# Nanobody substitutions against a Clostridiales glutaredoxin domain-containing protein

Target, a glutaredoxin domain-containing protein from a Clostridiales bacterium: MKINIEKAVDITNTCLCCNTIKEIEEKLKEYNEKNKTEYTLEIKCFLYTTNDCGICALAKNLIKSQNLKIQVIHAESDQQIEYLRENNVHSFPALEIKAGEKTEFITGSEAGAYIASNMSKFK

Starting nanobody, numbered sequentially: QVQLQESGGGLVQPGGSLRLSCAASGLVSSIAIMGWFRQAPGKEREFVAMITKKGDFTDYADSVKGRFTISRDNGKNTVYLQMDSLKPEDTAVYYCAALTAGSGFGLSANQDLSWGQGTQVTVSS

In silico complex, binder last:
């Protein structure tokens, strides 16, 4: 059952400003085990890609073939590049994970590995 | 650092088969995914196949599904690409690639997978 970030921090007794999305998800997993529930955090995911990027190519094929709920964005406009720069993103691919207004990035080879190892999270 | 060495390329007739091998050495514990790309003359390098470290998941480009099979040796850091029903359009340099948990990215949008040197596959009558 998918829940928004506000409910997730409430039931896990965590703090939106004090915890990362990953930390909140870990606490939610602990809550589920203790309470025999199956809550998952509602997230929106974006993969920013660029030209001549083998990791991007691998990730894009995986997203397509496994029908993962990750929106692929070819980063080409000045607005897209400035957004990434403002979030201290300096390498491709960049995986953005948003929960409500909270956003976090995983970049480079770590982004590709994360997608491949956590595919169920994105289905 | 991961080093990749391909082998098994060669000349084969249409409809024939080849098996490519790629041995990984160095910091192999950092490898999350191994795979194959290919580059035909005058074309961009394209994805062919991938396999996860545990071997529990494989994926293929649409153009090779049903003809190519990626696999790995049990307990070794060697991956194989079995290529059956080969066609002239499969002619390319085949590159082994590894996705590693990695430092070294950040200055260039083109920083990428670890690559082997490539092995030539030619499908011609």
């Amino acid at each position: 059952m998918k829940i928004n970030i506000e409910k997730a921090v409430d039931i896990t007794n965590t703090c939106l400003c004090c915890n990362t999305i990953k930390e909140i998800e870990e606490k939610l997993k602990e809550y589920n085990e203790k309470n025999k529930t199956e809550y998952t955090l509602e997230i929106k995911c974006f993969l920013y890609t660029t030209n001549d990027c083998g990791i991007c190519a691998l990730a894009k094929n995986l997203i397509k073939s496994q029908n993962l709920k990750i929106q692929v964005i070819h980063a080409e406009s000045d607005q897209q590049i400035e957004y990434l720069r403002e979030n201290n993103v300096h390498s491709f691919p960049a995986l953005e994970i948003k929960a409500g207004e909270k956003t976090e990035f995983i970049t480079g080879s770590e982004a590709g590995a994360y997608i491949a190892s956590n595919m169920s999270k994105f289905k | 650092q991961v080093q990749l060495q391909e082998s098994g390329g060669g000349l084969v007739q249409p409809g024939g088969s080849l098996r490519l091998s790629c041995a990984a050495s160095g910091l192999v514990s950092s490898i999350a995914i191994m795979g194959w790309f290919r580059q035909a003359p005058g074309k961009e390098r394209e994805f062919v196949a991938m396999i996860t470290k545990k071997g529990d998941f494989t994926d293929y480009a649409d153009s090779v599904k049903g003809r190519f099979t990626i696999s790995r040796d049990n307990g070794k850091n060697t991956v194989y690409l079995q290529m059956d029903s080969l066609k002239p359009e499969d002619t390319a340099v085949y590159y082994c690639a590894a996705l590693t948990a990695g430092s070294g990215f950040g200055l260039s949008a083109n920083q990428d997978l670890s690559w082997g040197q490539g092995t030539q596959v030619t499908v011609s009558s």

All structures and outcomes described here were computed, and remain predictions untested by experiment.

## Step 1: T100I/G102R/L113I

T100I/G102R/L113I, in CDR3, underperformed the starting design in silico. Binder T100 had hydrogen-bonded through its backbone to target S109, G102 had grazed that serine, and L113 had rested against target G54 and I55. The variant could not be placed reliably, so no single substitution could be blamed. The starting design remained the incumbent.

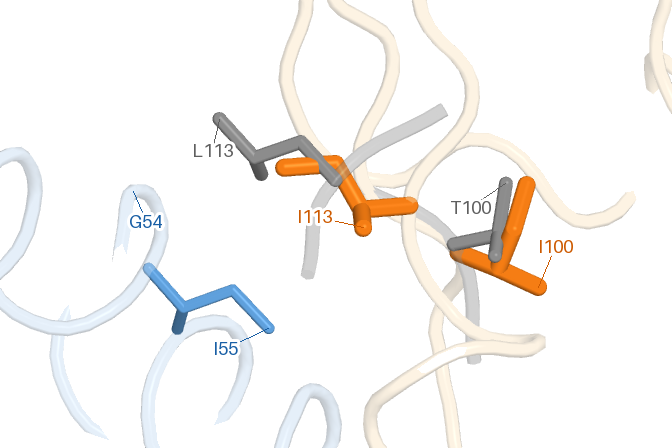
L113I and T100I near target G54 and I55, with the variant overlaid on the earlier pose (old side chains gray, new orange, target residues blue). In every panel, a dashed line is a polar contact in that particular model; the text counts only contacts that most of the models share.

## Step 2: F57Y/D59E

The modelled interaction got weaker with F57Y/D59E in CDR2. Binder F57 had lain against target L62, Q66 and M119, while D59 had hydrogen-bonded to target N61 and S65. An added hydroxyl and a longer acid may have fitted this surface poorly, but the variant's position was too uncertain to tell.

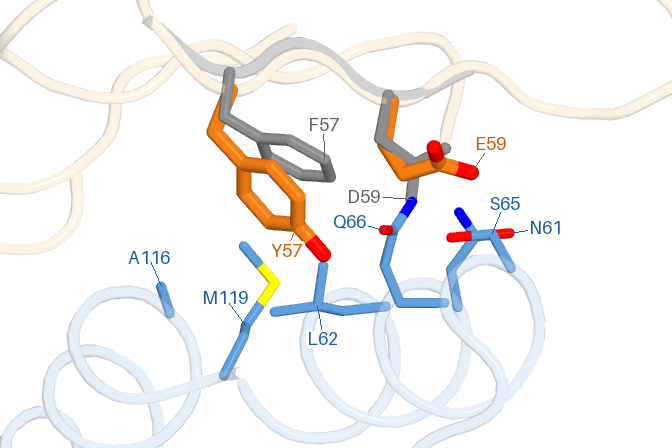
F57Y and D59E overlaid on the earlier pose, near target N61, L62, S65, Q66 and M119.

## Step 3: L99S/D112H

L99S/D112H, in CDR3, was expected to be a much weaker binder. Binder L99 had nestled among target I55, S109, G112 and A113, and D112 had hydrogen-bonded to the backbone of target G54 and I55. No dependable binding mode emerged. Serine offers little nonpolar surface and histidine lacks the carboxylate, so either loss could have mattered.

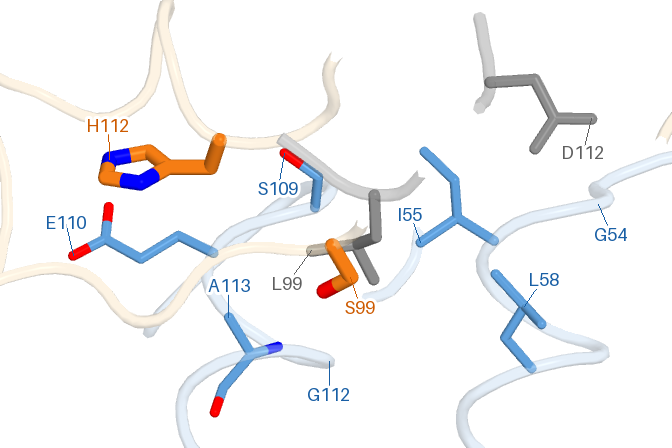
L99S and D112H with target G54, I55, S109, G112 and A113.

## Step 4: A32V

A32V, in CDR1, outperformed the incumbent in silico and replaced it. Both alanine and valine made only light contact with target A113. Valine's two extra methyl groups may have complemented this small nonpolar helix residue better, although no new contact confirmed that.

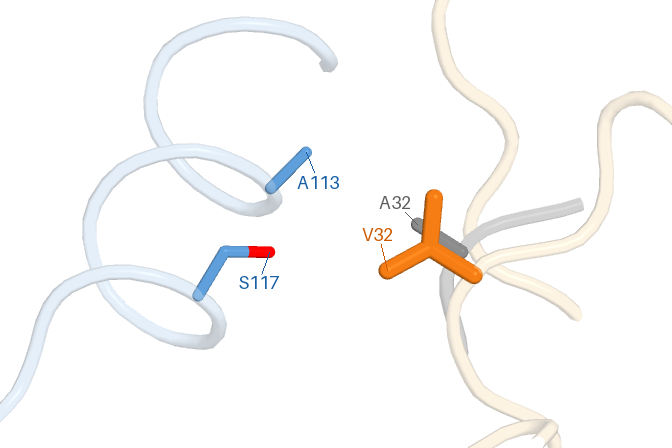
A32V beside target A113 and S117.

## Step 5: M50W/F57H/D59T

With M50W/F57H/D59T in CDR2, the modelled interaction got much weaker. Binder M50 had covered target L58 and L62, next to the contacts made by binder F57 and D59. The variant had no trustworthy placement. Bulky tryptophan may have crowded the leucines, and histidine offered a more polar ring, but the three effects could not be separated.

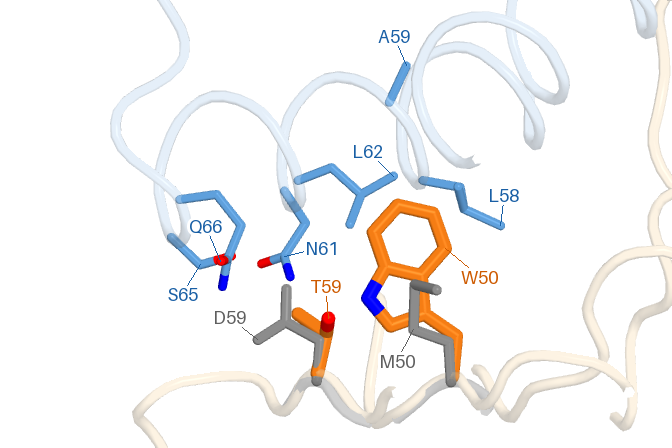
M50W and D59T overlaid on the earlier pose, near target L58, N61, L62 and S65.

## Step 6: D59E

D59E alone underperformed the incumbent in silico. The glutamate still touched target N61 and S65 but lacked the aspartate's hydrogen bonds. Hydrogen bonds from binder T100 to target S109 and from binder D112 to target G54 also disappeared, and binder K65 came close to the like-charged target K64. These scattered changes suggested that one extra methylene had disturbed the fit of the wider interface.

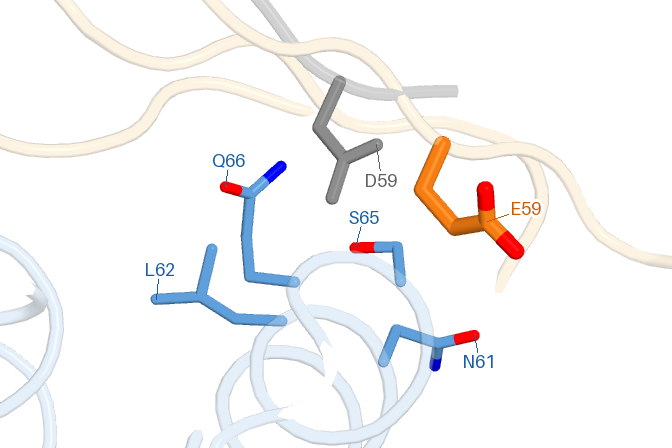
D59E beside target N61, L62, S65 and Q66.

## Step 7: A109S/Q111N

A109S/Q111N, in CDR3, was expected to be a stronger binder and became the incumbent. Binder A109 had brushed target H90, S91 and F92, whereas the serine made no lasting contact. The shorter amide at binder 111 stayed loosely against target I55 and F92 and also reached S91. Binder D112 lost its hydrogen bond to target G54, and the contacts did not explain the gain.

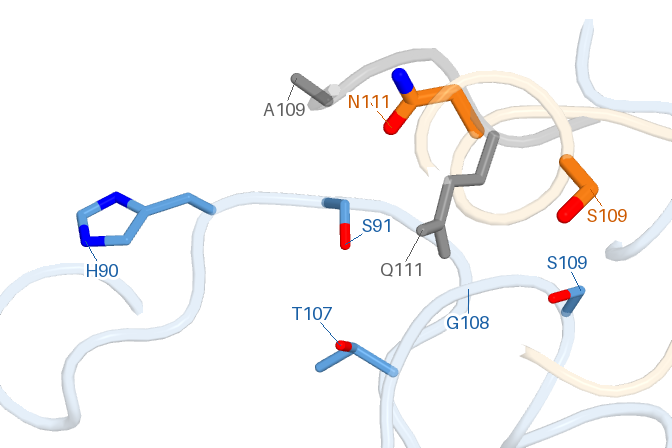
Q111N and A109S near target H90, S91, G108 and S109.

## Step 8: F57I/A101S/G102Y

F57I/A101S/G102Y strengthened the modelled interaction and was carried forward. In CDR2, isoleucine preserved the contacts with target L62, Q66 and M119, so an aromatic ring appeared unnecessary. In CDR3, S101 gained a light contact with target A113, and Y102, like the glycine, skimmed target E110.

Framework residues F37 and F47 of the binder now met target L58, while binder I33 left it. Binder D59 lost both hydrogen bonds but still lay against target N61. Better burial of the target leucine may have compensated, though no single substitution could be credited.

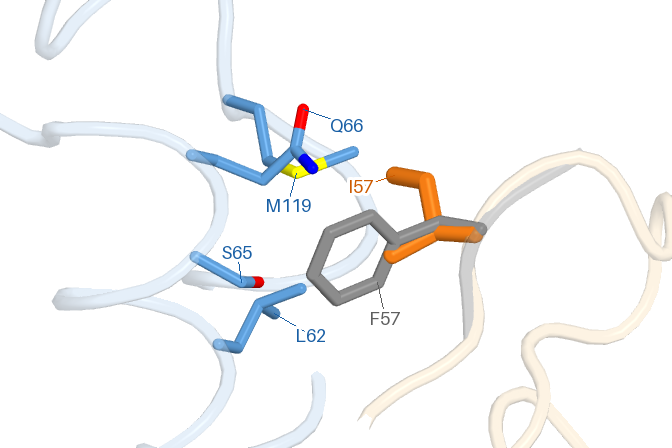
F57I with target L62, S65, Q66 and M119, the old binder overlaid on the new pose.

## Step 9: M34V/K53I

M34V/K53I outperformed the incumbent in silico and took its place. Neither position, in CDR1 and CDR2 respectively, touched the target consistently before or after. Binder I33 regained its contact with target L58, so the benefit may have been indirect, with the β-branched side chains altering how the loops sat.

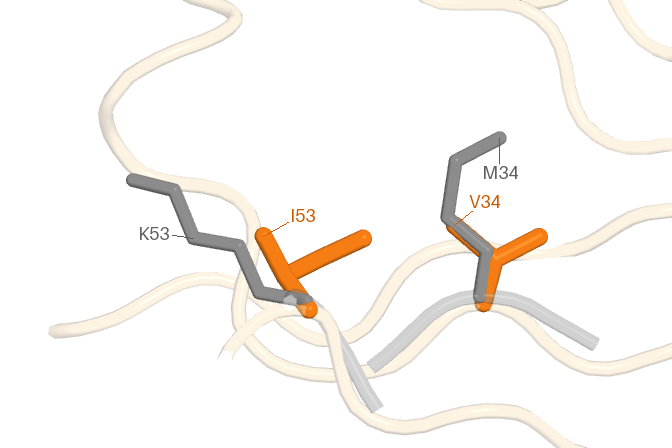
M34V and K53I, with no target residue near enough to draw.

## Step 10: N110K

N110K, in CDR3, left the modelled interaction essentially unchanged and was not kept. Like the asparagine, the lysine hydrogen-bonded through its backbone to target S109, and it added a main-chain-to-main-chain bond there. Binder N111 also gained a hydrogen bond to target S91, but these additions brought no evident advantage.

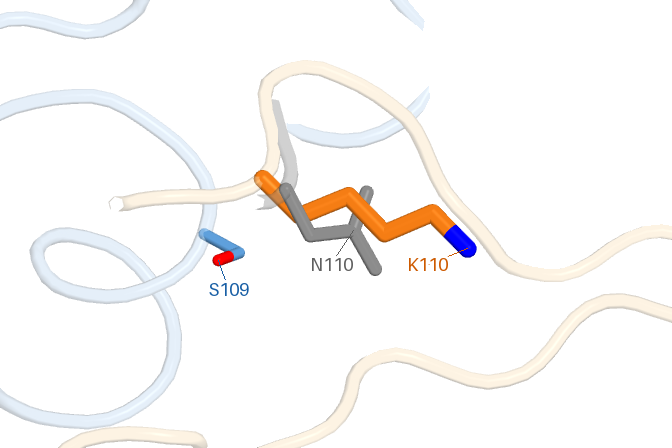
N110K beside target S109.

## Step 11: S30T/L107E/N110K

S30T/L107E/N110K performed about as well as the incumbent in silico and was not adopted. Binder positions 30 (CDR1) and 107 (CDR3) stayed clear of the target, which probably explained why a new acid was tolerated. At binder 110, the hydrogen bond to target S109 gave way to a glancing contact.

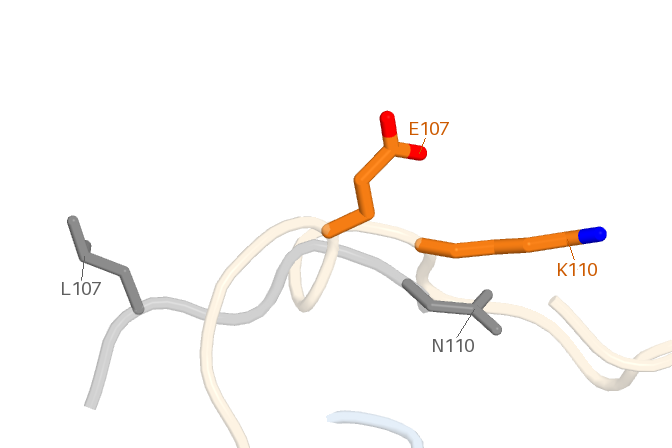
N110K and L107E, with no target residue within drawing range.

## Step 12: S30T/F105Y

S30T/F105Y was expected to bind about as strongly as the incumbent, which was retained. Neither binder position had a persistent target contact in either form, so the added methyl in CDR1 and hydroxyl in CDR3 apparently had nothing to engage.

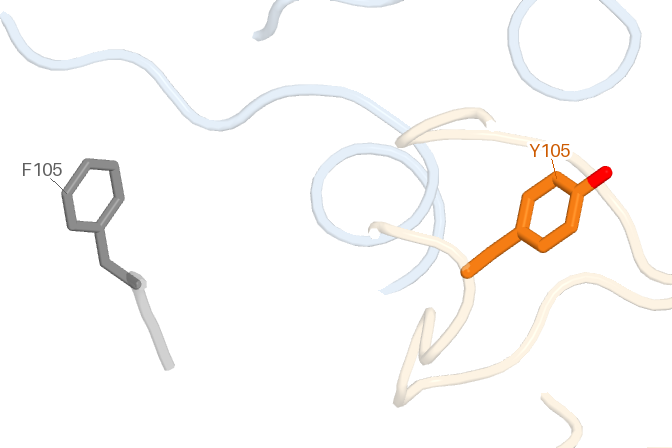
F105Y, with the old binder overlaid on the new pose and no target residue near enough to draw.

## Step 13: S30T/F105Y/N110K

S30T/F105Y/N110K made no real difference to the modelled interaction and was set aside. Binder T30 and Y105 again made no stable contact, and K110 only grazed target S109 where the asparagine had formed a hydrogen bond. That bond therefore seemed dispensable.

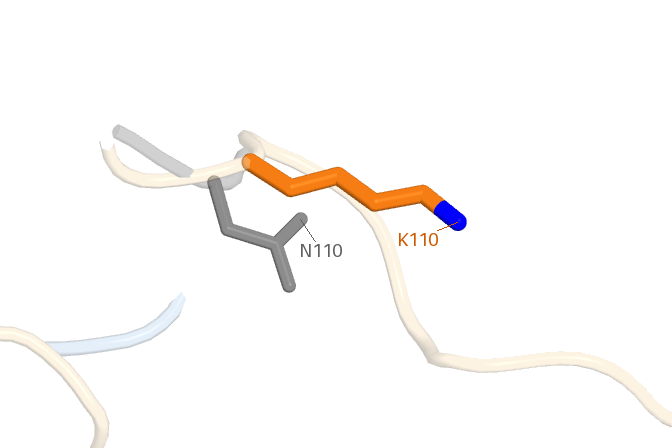
N110K, shown with no target residue in range.

## Step 14: L99N/Y102R/G106T

L99N/Y102R/G106T, in CDR3, underperformed the incumbent in silico by a wide margin. Binder L99 had fitted against target I55, S109 and G112, and Y102 had by now settled against target E110; G106 had made no regular contact. The variant's placement was unreliable. As in step 3, a polar replacement for L99 accompanied a large loss, suggesting a need for nonpolar bulk, although neither step isolated it.

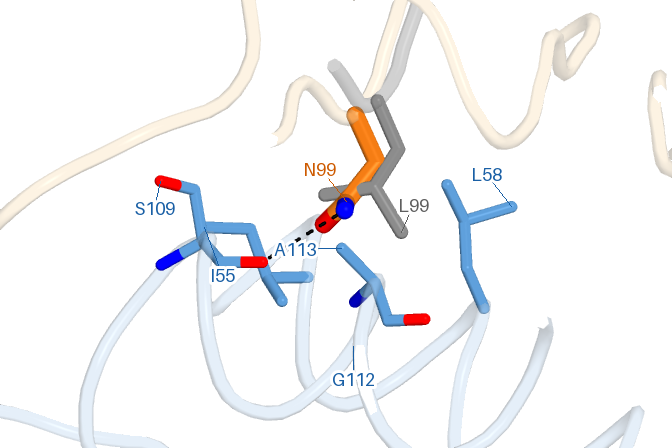
L99N with target I55, L58, S109, G112 and A113.

## Step 15: D56G/N110K

D56G/N110K roughly matched the incumbent in silico and did not displace it. Binder position 56, in CDR2, stayed off the target as either aspartate or glycine. Binder K110 had no sustained target contact, again suggesting that little depended on the bond to target S109.

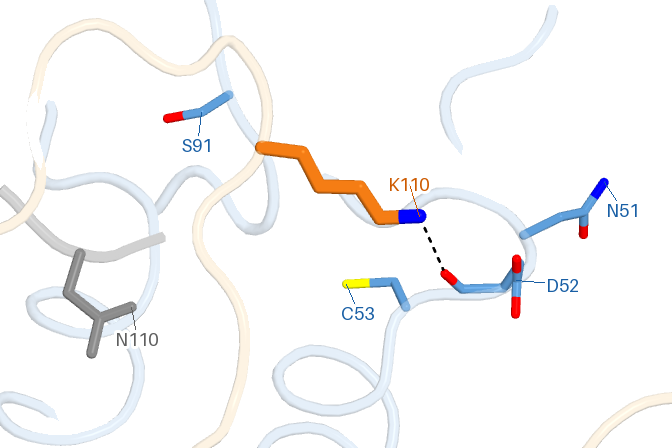
N110K with target N51, D52, C53 and S91, the old binder overlaid on the new pose.

## Step 16: S101Y/G104Y/N111S

S101Y/G104Y/N111S, in CDR3, was expected to be a weaker binder and was rejected. Binder Y101 lay against target E110 and A113, where serine had only brushed A113, and position 104 remained out of contact. Binder S111 kept light contacts with target I55, S91 and F92 but lost the asparagine's with target G108 and S109. The contacts did not clearly explain the decline, though replacing a glycine may have restricted the loop.

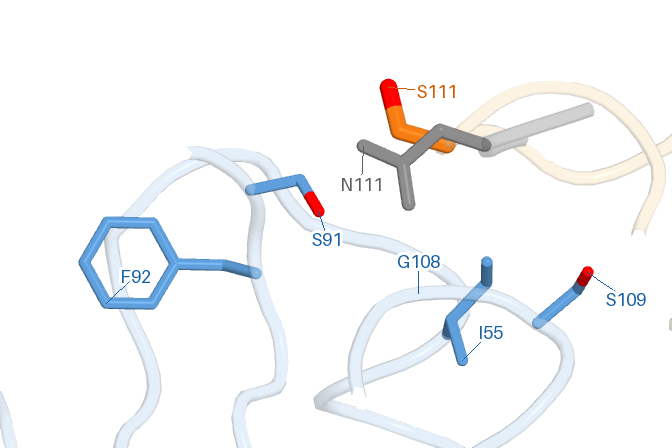
N111S with target I55, S91, F92, G108 and S109.

## Final design and target preferences

The best design was that of step 9, carrying A32V/M34V/K53I/F57I/A101S/G102Y/A109S/Q111N. It was expected to be a much stronger binder than the starting nanobody, and its interface was modelled with confidence.

Final sequence: QVQLQESGGGLVQPGGSLRLSCAASGLVSSIVIVGWFRQAPGKEREFVAMITIKGDITDYADSVKGRFTISRDNGKNTVYLQMDSLKPEDTAVYYCAALTSYSGFGLSSNNDLSWGQGTQVTVSS

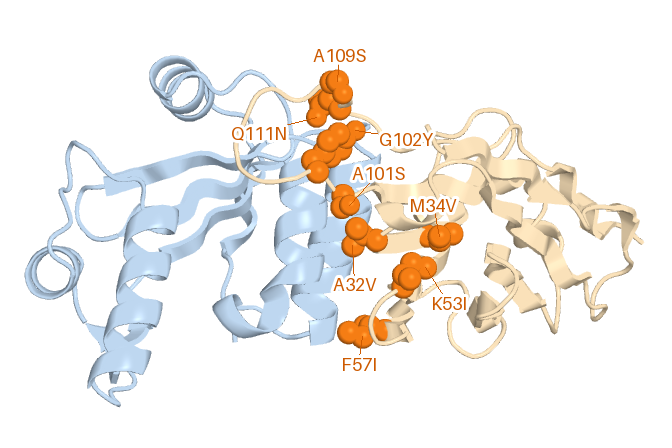
The final complex, with the target pale blue, the binder pale orange and side chains that differ from the start as orange spheres.

The predictions favored nonpolar coverage of the target's helices. Target L58 was central, surrounded by binder I33, F37, F47, M50 and L113. Leucines at binder 99 and 113 covered target I55, valine at 32 suited target A113, and isoleucine at 57 sufficed against target Q66 and M119. At the polar margins, binder D59 lay against target N61 and S65, where aspartate was preferred to glutamate, and binder Y102 lay against target E110. Binder E44 remained near the like-charged target D52, an untested possible liability.

Besides D59E, the predictions argued against combinations containing a polar residue at binder 99, tryptophan at 50 or arginine at 102, although these were never tested alone. The substitutions tried at binder 30, 56, 105, 107 and 110 made little difference. Overall, the modelled interface appeared to reward close nonpolar fit more than additional hydrogen bonds.